# A nanobody against uroporphyrin-III methyltransferase

Let's begin with the surface this nanobody covered on uroporphyrin-III methyltransferase from Alicyclobacillus. It combined loops bearing tryptophan and methionine, helices rich in charged side chains, and a phenylalanine on a strand.

Here is the target: MTISIKRIYTPIDKTDGFRVLVDRLWPRGISKDNARLDMWAKELAPSTELRTWFHANTNEFAQFRERYRAELLSSEEARETMHQLERMAAAGPVTLLYSSRFEPENNASVLAELIQEKTFEPPCDDV

And here is the starting binder: EVQLVESGGGVVQPGGSLRLSCVASRIDLSMYQDAWYRQTPGNQRDWLATIYIGGYTTYADSVKGRFTVSRDNAKNTVYLQMNSLRPEDTALYYCRDIFDDYWGQGTLVTVSS

A model of the two together, with the target as the first chain:
């Protein structure tokens, strides 16, 4: 499974594969044509409330990570999209794009971790 | 201003079928992503299905196998084919343009038994 993260401002590379924007807001200074997105997964972005809170509390990444994972796992739309991305990553490269300058403490890093853990699917032990 | 207009709602018996249409104005649908939602009184809108630029689709568990979303770029139209309808499918159905975050007015589907 090949899931990478990359700032959207970094030049496009053919090795990016399937390019997915995971921010709620469109990045400044990039046209839709130049972004060459295959998917804009707004349903995978942190809520506006959580993003705003984290911008005011950047030293609280552990709490951001916990709340963001909870948002993703509580949303059927987000879970189905993560499942689709997991299937695509098994077939070829998938790159999650974000605009934040904070690495590795950003939404894309948390999302990539969650998809690779496969914890967003219903557990098979619910017999 | 972007406008989305849903149509195709109506009254149908359980087990019946309807096809909803979502027609977009003032948008180039070659870059279009659309999602369908429904809402019952007193509840939040529930996500049903999404169609992405590349033609990939995702579906809520409650509608998998019964609903199909599709797009006709030449007509600037997204469809939701609904089969095997049940009384619990009764709702106001909305389409949503993901890129510009616009919603349609909604079309009412009633499944009466």
């Amino acid at each position: 499974m090949t899931i990478s993260i990359k700032r959207i401002y970094t030049p496009i590379d053919k090795t990016d594969g399937f390019r997915v924007l995971v921010d709620r807001l469109w990045p400044r200074g990039i046209s839709k044509d130049n972004a060459r997105l295959d998917m804009w997964a707004k349903e995978l972005a942190p809520s506006t409330e959580l993003r705003t809170w984290f911008h005011a509390n950047t030293n609280e990444f552990a709490q951001f990570r916990e709340r963001y994972r909870a948002e993703l796992l509580s949303s059927e739309e987000a879970r189905e999209t993560m499942h689709q991305l997991e299937r695509m990553a098994a077939a070829g490269p998938v790159t999650l794009l974000y605009s934040s300058r904070f690495e590795p403490e950003n939404n894309a890093s948390v999302l990539a971790e969650l998809i690779q853990e496969k914890t967003f699917e219903p557990p098979c032990d619910d017999v | 201003e972007v406008q989305l207009v849903e149509s195709g709602g109506g009254v149908v018996q359980p087990g019946g079928s309807l096809r909803l249409s979502c027609v977009a104005s003032r948008i180039d649908l070659s870059m279009y992503q659309d999602a369908w939602y429904r809402q019952t009184p007193g509840n939040q809108r529930d996500w049903l299905a999404t169609i992405y630029i590349g033609g990939y689709t995702t579906y809520a568990d409650s509608v998998k196998g019964r609903f199909t979303v599709s797009r006709d770029n030449a007509k600037n139209t997204v469809y939701l084919q609904m089969n095997s309808l049940r009384p619990e499918d009764t709702a106001l159905y909305y389409c949503r343009d993901i890129f510009d975050d616009y919603w349609g007015q909604g079309t009412l589907v009633t499944v009466s038994s």

Numbering runs sequentially along each chain, without an antibody scheme. Every structure and every effect on binding came from computational prediction, and none was measured. Each trial modified the current lead, the best design up to that point.

## The CDR2 tyrosines and CDR1

The first trial was Y to G at position 52, where the tyrosine had rested against target M39 and hydrogen-bonded to E43 and T81. The substitution was predicted to reduce affinity sharply. No reliable pose emerged, plausibly because glycine offered neither a ring nor a hydroxyl.

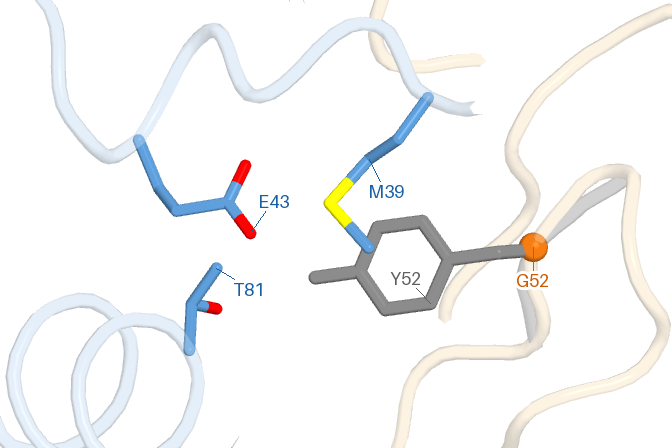
Y to G at position 52, overlaid on the earlier pose near M39, E43 and T81, with the old side chain gray, the new residue orange and target residues blue. Throughout, dashed lines are the polar contacts of just the one model drawn; only those that persist from model to model count as bonds in the text.

Next, Q to D at position 33 came with Y to I at position 56. The glutamine had hydrogen-bonded to the backbone of target W40, and the tyrosine had touched F18 and M88. This variant was a worse predicted binder than the current lead. Its placement was uncertain, and neither substitution could be singled out.

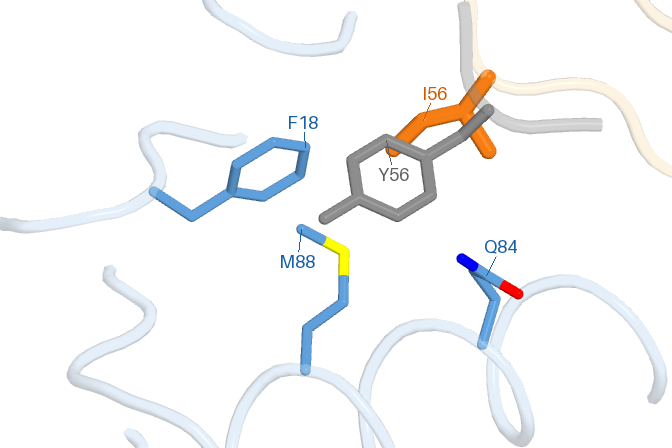
Y to I at position 56, with target F18, Q84 and M88.

Then came Y to L at position 56, replacing that same ring beside target F18 and M88. The modelled binder was about equally potent, and the lead stayed. Leucine leaned on Q84 instead, while binder I53 reached target D38, perhaps offsetting what was lost.

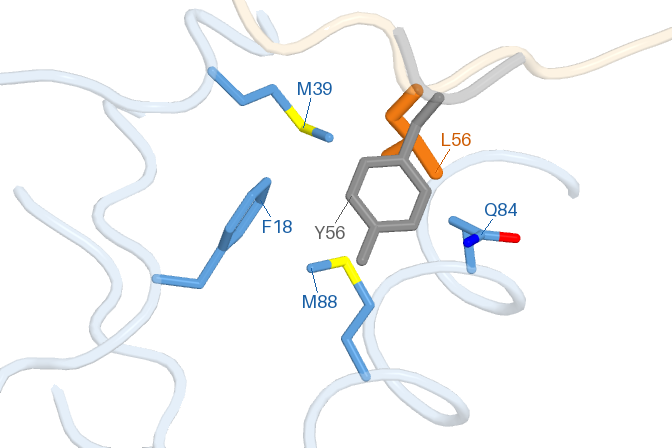
Y to L at position 56, with target F18, M39, Q84 and M88.

## The CDR3 loop

In CDR3, I to V at position 98 accompanied F to W at position 99. The isoleucine had touched target K42 and formed a backbone hydrogen bond with it, while the phenylalanine lay against W26, K32 and W40. The pair was predicted to leave a poorer binder. With no dependable pose, the cause remained open.

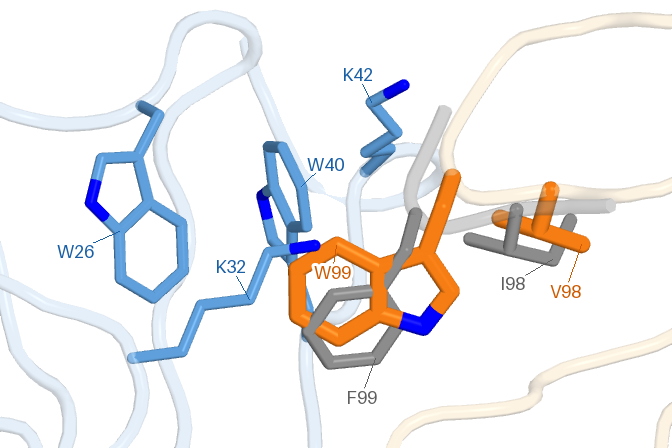
I to V at position 98 and F to W at position 99, with target W26, K32, W40 and K42.

I to T at position 98 changed only the residue lying against target K42. Carrying it, the binder improved in predicted binding and became the current lead. Threonine kept the backbone bond but shed the packing. Binder D101 gained a salt bridge to target K42, and binder Y32 a hydrogen bond to target K32, although binder Y37 lost its bond to E77. A small polar neighbour may have left K42 freer to pair.

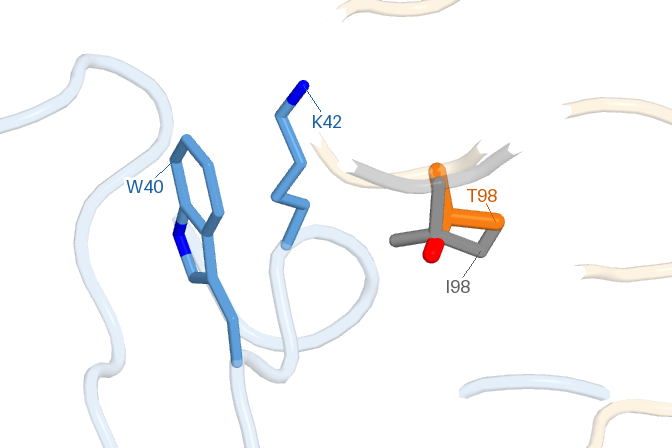
I to T at position 98, with target W40 and K42.

F to Y at position 99 added a hydroxyl to a ring that touched target K32 and W40, beside a backbone bond to K42. The computed result was a large loss in binding. The complex could not be placed reliably; possibly the site had no room or partner for that hydroxyl.

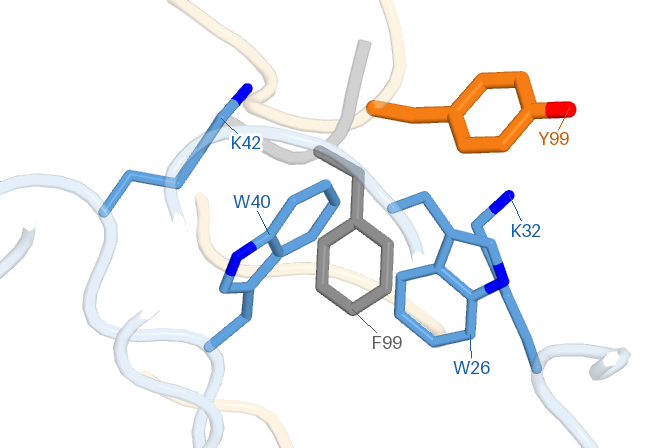
Y replacing F at position 99, overlaid on the earlier pose near target W26, K32, W40 and K42.

## CDR2 and the target's helices

T to E at position 50 replaced a residue that only grazed target E77. This was predicted to reduce affinity. The new carboxylate sat near both E43 and E77, suggesting repulsion between like charges.

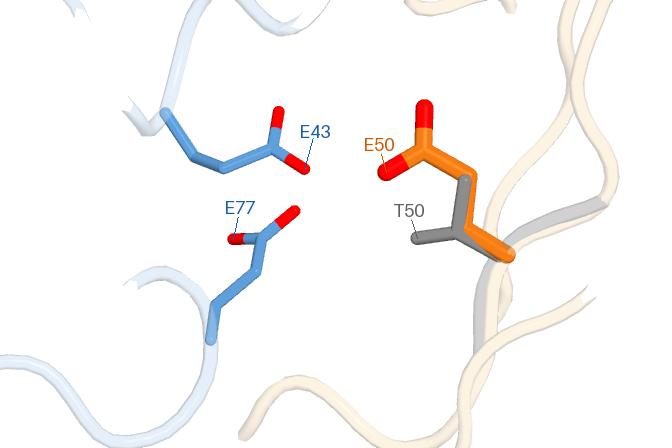
T to E at position 50, with target E43 and E77.

With Y to M at position 52, we returned to the tyrosine that touched target M39 and hydrogen-bonded to E43 and T81. The variant was a worse binder in the prediction. Methionine contacted M39 and Q84 but made neither hydrogen bond. Binder Q33 also switched from target W40 to E43, and binder Y32 released target K32. New contacts from binder Y37 and T98 apparently could not compensate.

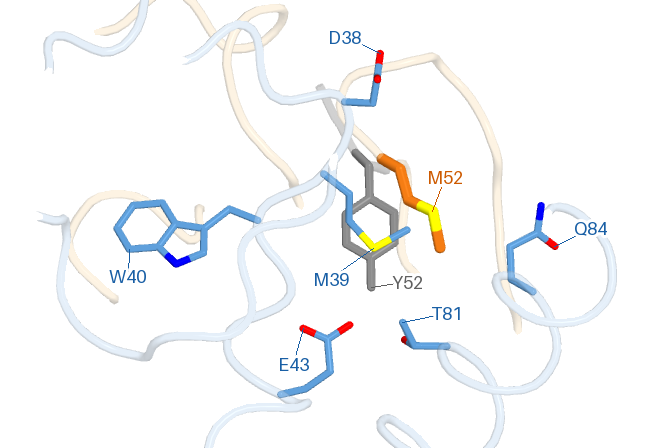
Y to M at position 52, with target M39, W40, E43, T81 and Q84.

Y to L at position 52 put a branched side chain in place of that same ring and its bonds to target E43 and T81. The modelled binder was far less potent. No trustworthy pose was found, and the three replacements together suggested that this site needed both packing and a hydroxyl.

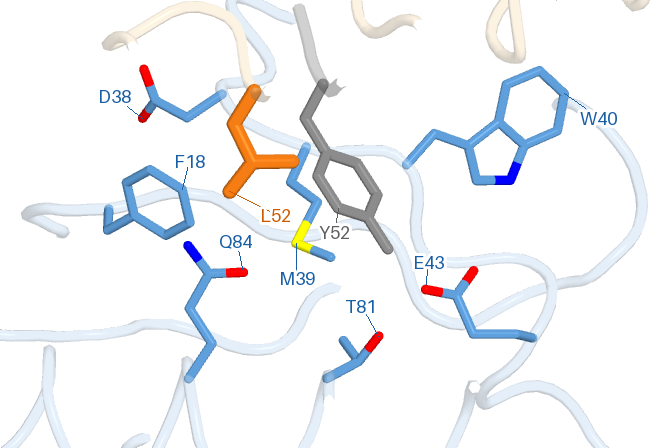
Y to L at position 52, with target M39, E43 and T81.

Y to V at position 56 shrank the side chain facing target F18 and M88. It was predicted to leave a much better binder, and it was carried forward. Valine kept both partners and added M39 and Q84. Its compact shape probably nestled into this largely nonpolar patch better than tyrosine or leucine had.

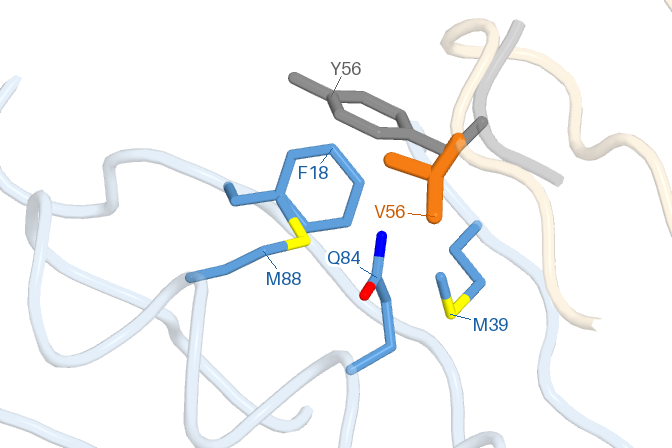
Y to V at position 56, with target F18, M39, Q84 and M88.

Nearby, T to E at position 58 altered a residue resting on target E80 and Q84. With it, the binder was severely impaired in predicted binding. The pose was unresolved, but a longer, acidic side chain beside E80 could have brought both crowding and repulsion.

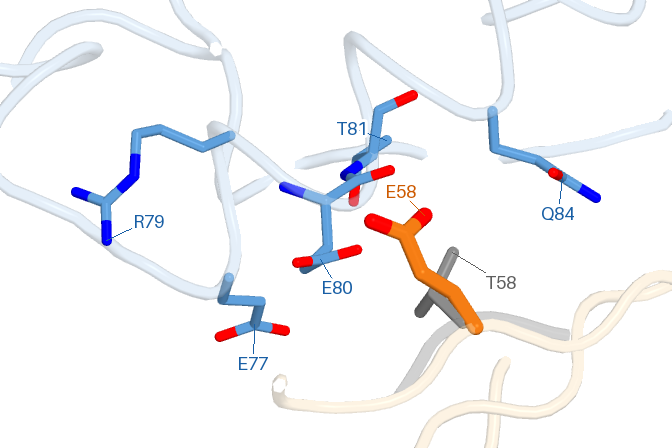
T to E at position 58, overlaid on the earlier pose near target E77, E80 and Q84.

T to M at position 58 set an uncharged side chain at the same contact with target E80 and Q84. The computed outcome was a large loss in binding. Again no convincing pose emerged, hinting that length mattered here, beyond charge.

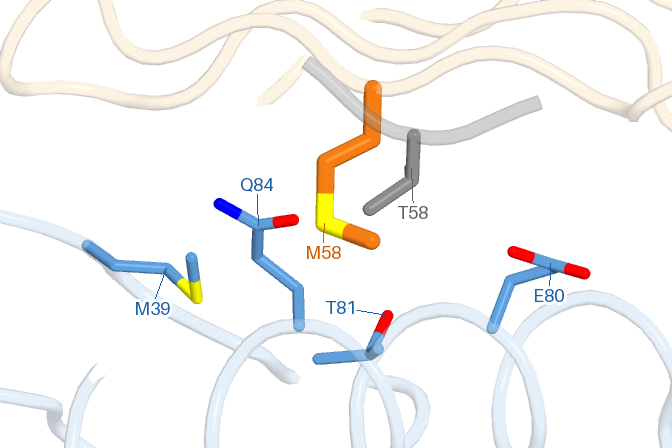
T to M at position 58, with target M39, E80, T81 and Q84.

## Around target W40 and K42

Q to N at position 33 shortened the side chain that lay against target W40 and hydrogen-bonded to its backbone. This was predicted to cut affinity sharply. Asparagine kept the bond but lost the packing. Although binder Y37 regained target E77, binder G54, V56 and F99 lost contacts with D38, F18 and W26, respectively. The shorter reach may have pulled the interface out of register.

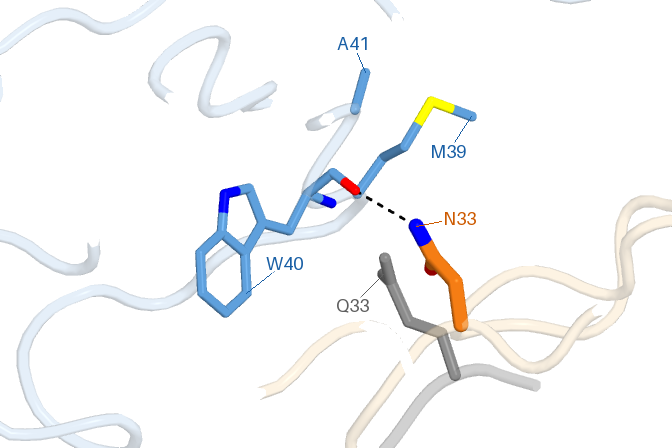
Q to N at position 33, with target M39, W40 and A41.

T to H at position 98 introduced a ring where threonine's backbone had bonded to target K42. The variant was a far worse predicted binder. Histidine bonded to E43 instead and the pose shifted, bringing binder R96 near the like charge of target K42 and loosening CDR2's hold on F18, D38 and M39. The ring was probably too bulky.

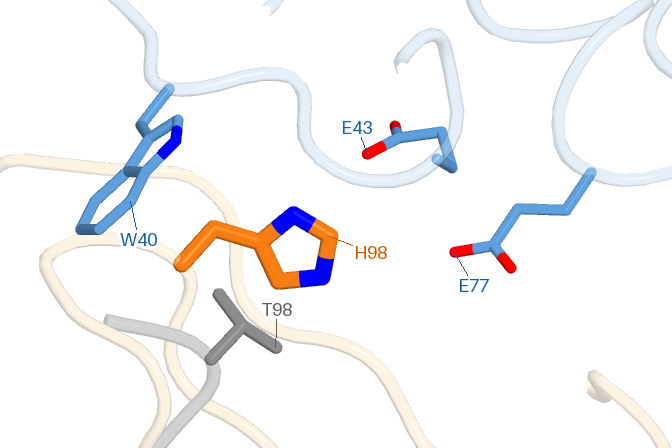
T to H at position 98, with target W40, E43 and E77.

## Along CDR2 and its neighbouring loops

T to K at position 50 was combined with T to F at position 58. The first threonine had brushed target E77, and the second had touched E80 and Q84. Together they rendered the modelled binder far less potent. Lysine formed a salt bridge with E43, and phenylalanine met M39 and Q84, but binder W47, Y52 and V56 lost contacts with target E76, T81 and M39, respectively. The added bulk may have disturbed the fit, though neither substitution was isolated.

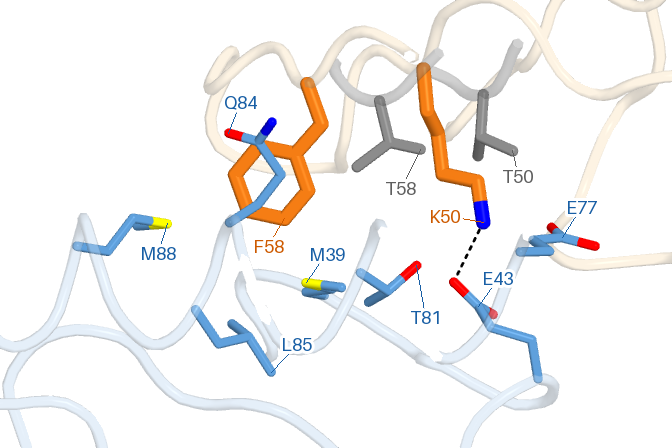
T to K at position 50 and T to F at position 58, with target M39, E43, E77 and Q84.

D to N at position 34 came with G to K at position 54. The aspartate had no consistent target contact, while the glycine had shared a backbone-to-backbone hydrogen bond with target D38. The pair was predicted to give a better binder, and both entered the current lead. N34 still made no lasting contact, and K54 rested against D38 in place of the backbone bond. Binder I53 gained target L37 and D38, while V56 lost M39. Closer loop packing may have helped, but the credit could not be divided.

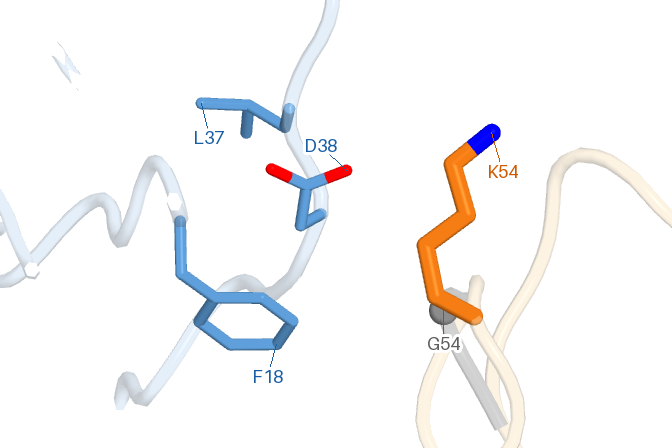
G to K at position 54, with target F18, L37 and D38.

T to Q at position 98 lengthened the residue whose backbone bonded to target K42. Carrying it, the binder was impaired in predicted binding. Glutamine kept that bond and added one to E77, and binder V56 regained target M39, so the contacts did not explain the loss.

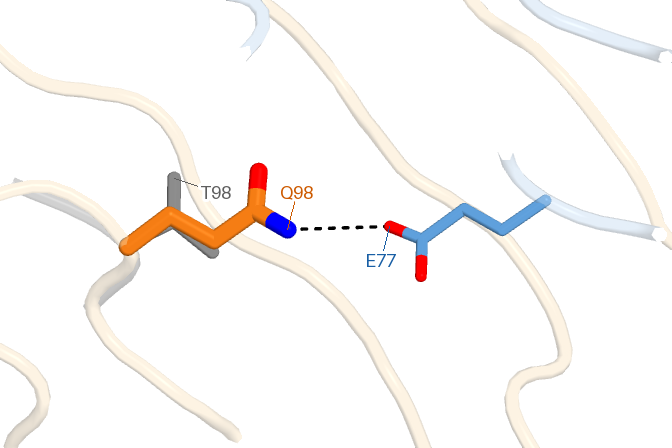
T to Q at position 98, with target E77.

## What this surface asked of a binder

The best design carried D to N at position 34, G to K at position 54, Y to V at position 56 and I to T at position 98. It was predicted to bind far better than the start, with a confidently modelled interface.

Its sequence was: EVQLVESGGGVVQPGGSLRLSCVASRIDLSMYQNAWYRQTPGNQRDWLATIYIKGVTTYADSVKGRFTVSRDNAKNTVYLQMNSLRPEDTALYYCRDTFDDYWGQGTLVTVSS

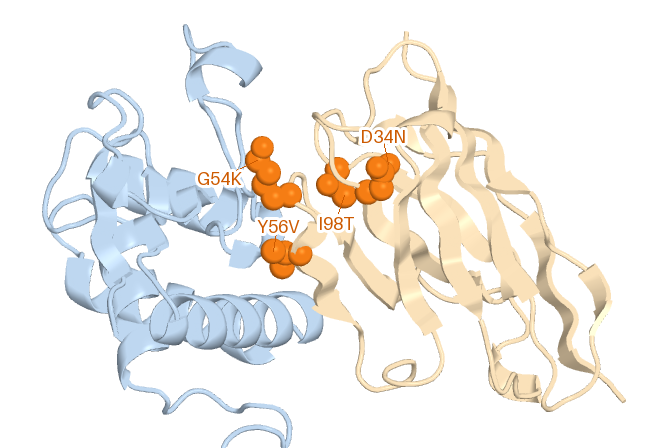
The final complex, with the target pale blue, the binder pale orange and side chains differing from the start as orange spheres.

So what did the predictions favor? In CDR2, they favored tyrosine at 52 for packing and hydrogen bonds to target E43 and T81, compact nonpolar valine at 56 against F18 and M88, and small threonines at 50 and 58. Binder K54 beside target D38 was favored only in combination with N34.

Around target W40 and K42, they favored glutamine's reach at binder position 33, small polar threonine at 98 and phenylalanine at 99, with binder D101 pairing with K42. Framework W47 and K64, never varied, engaged the target's acidic helix.

The predictions argued against acids at 50 or 58, larger side chains at 58 or 98, shortening 33, adding a hydroxyl at 99 and giving up the tyrosine at 52. An extra hydrogen bond or salt bridge was no guarantee of better predicted binding.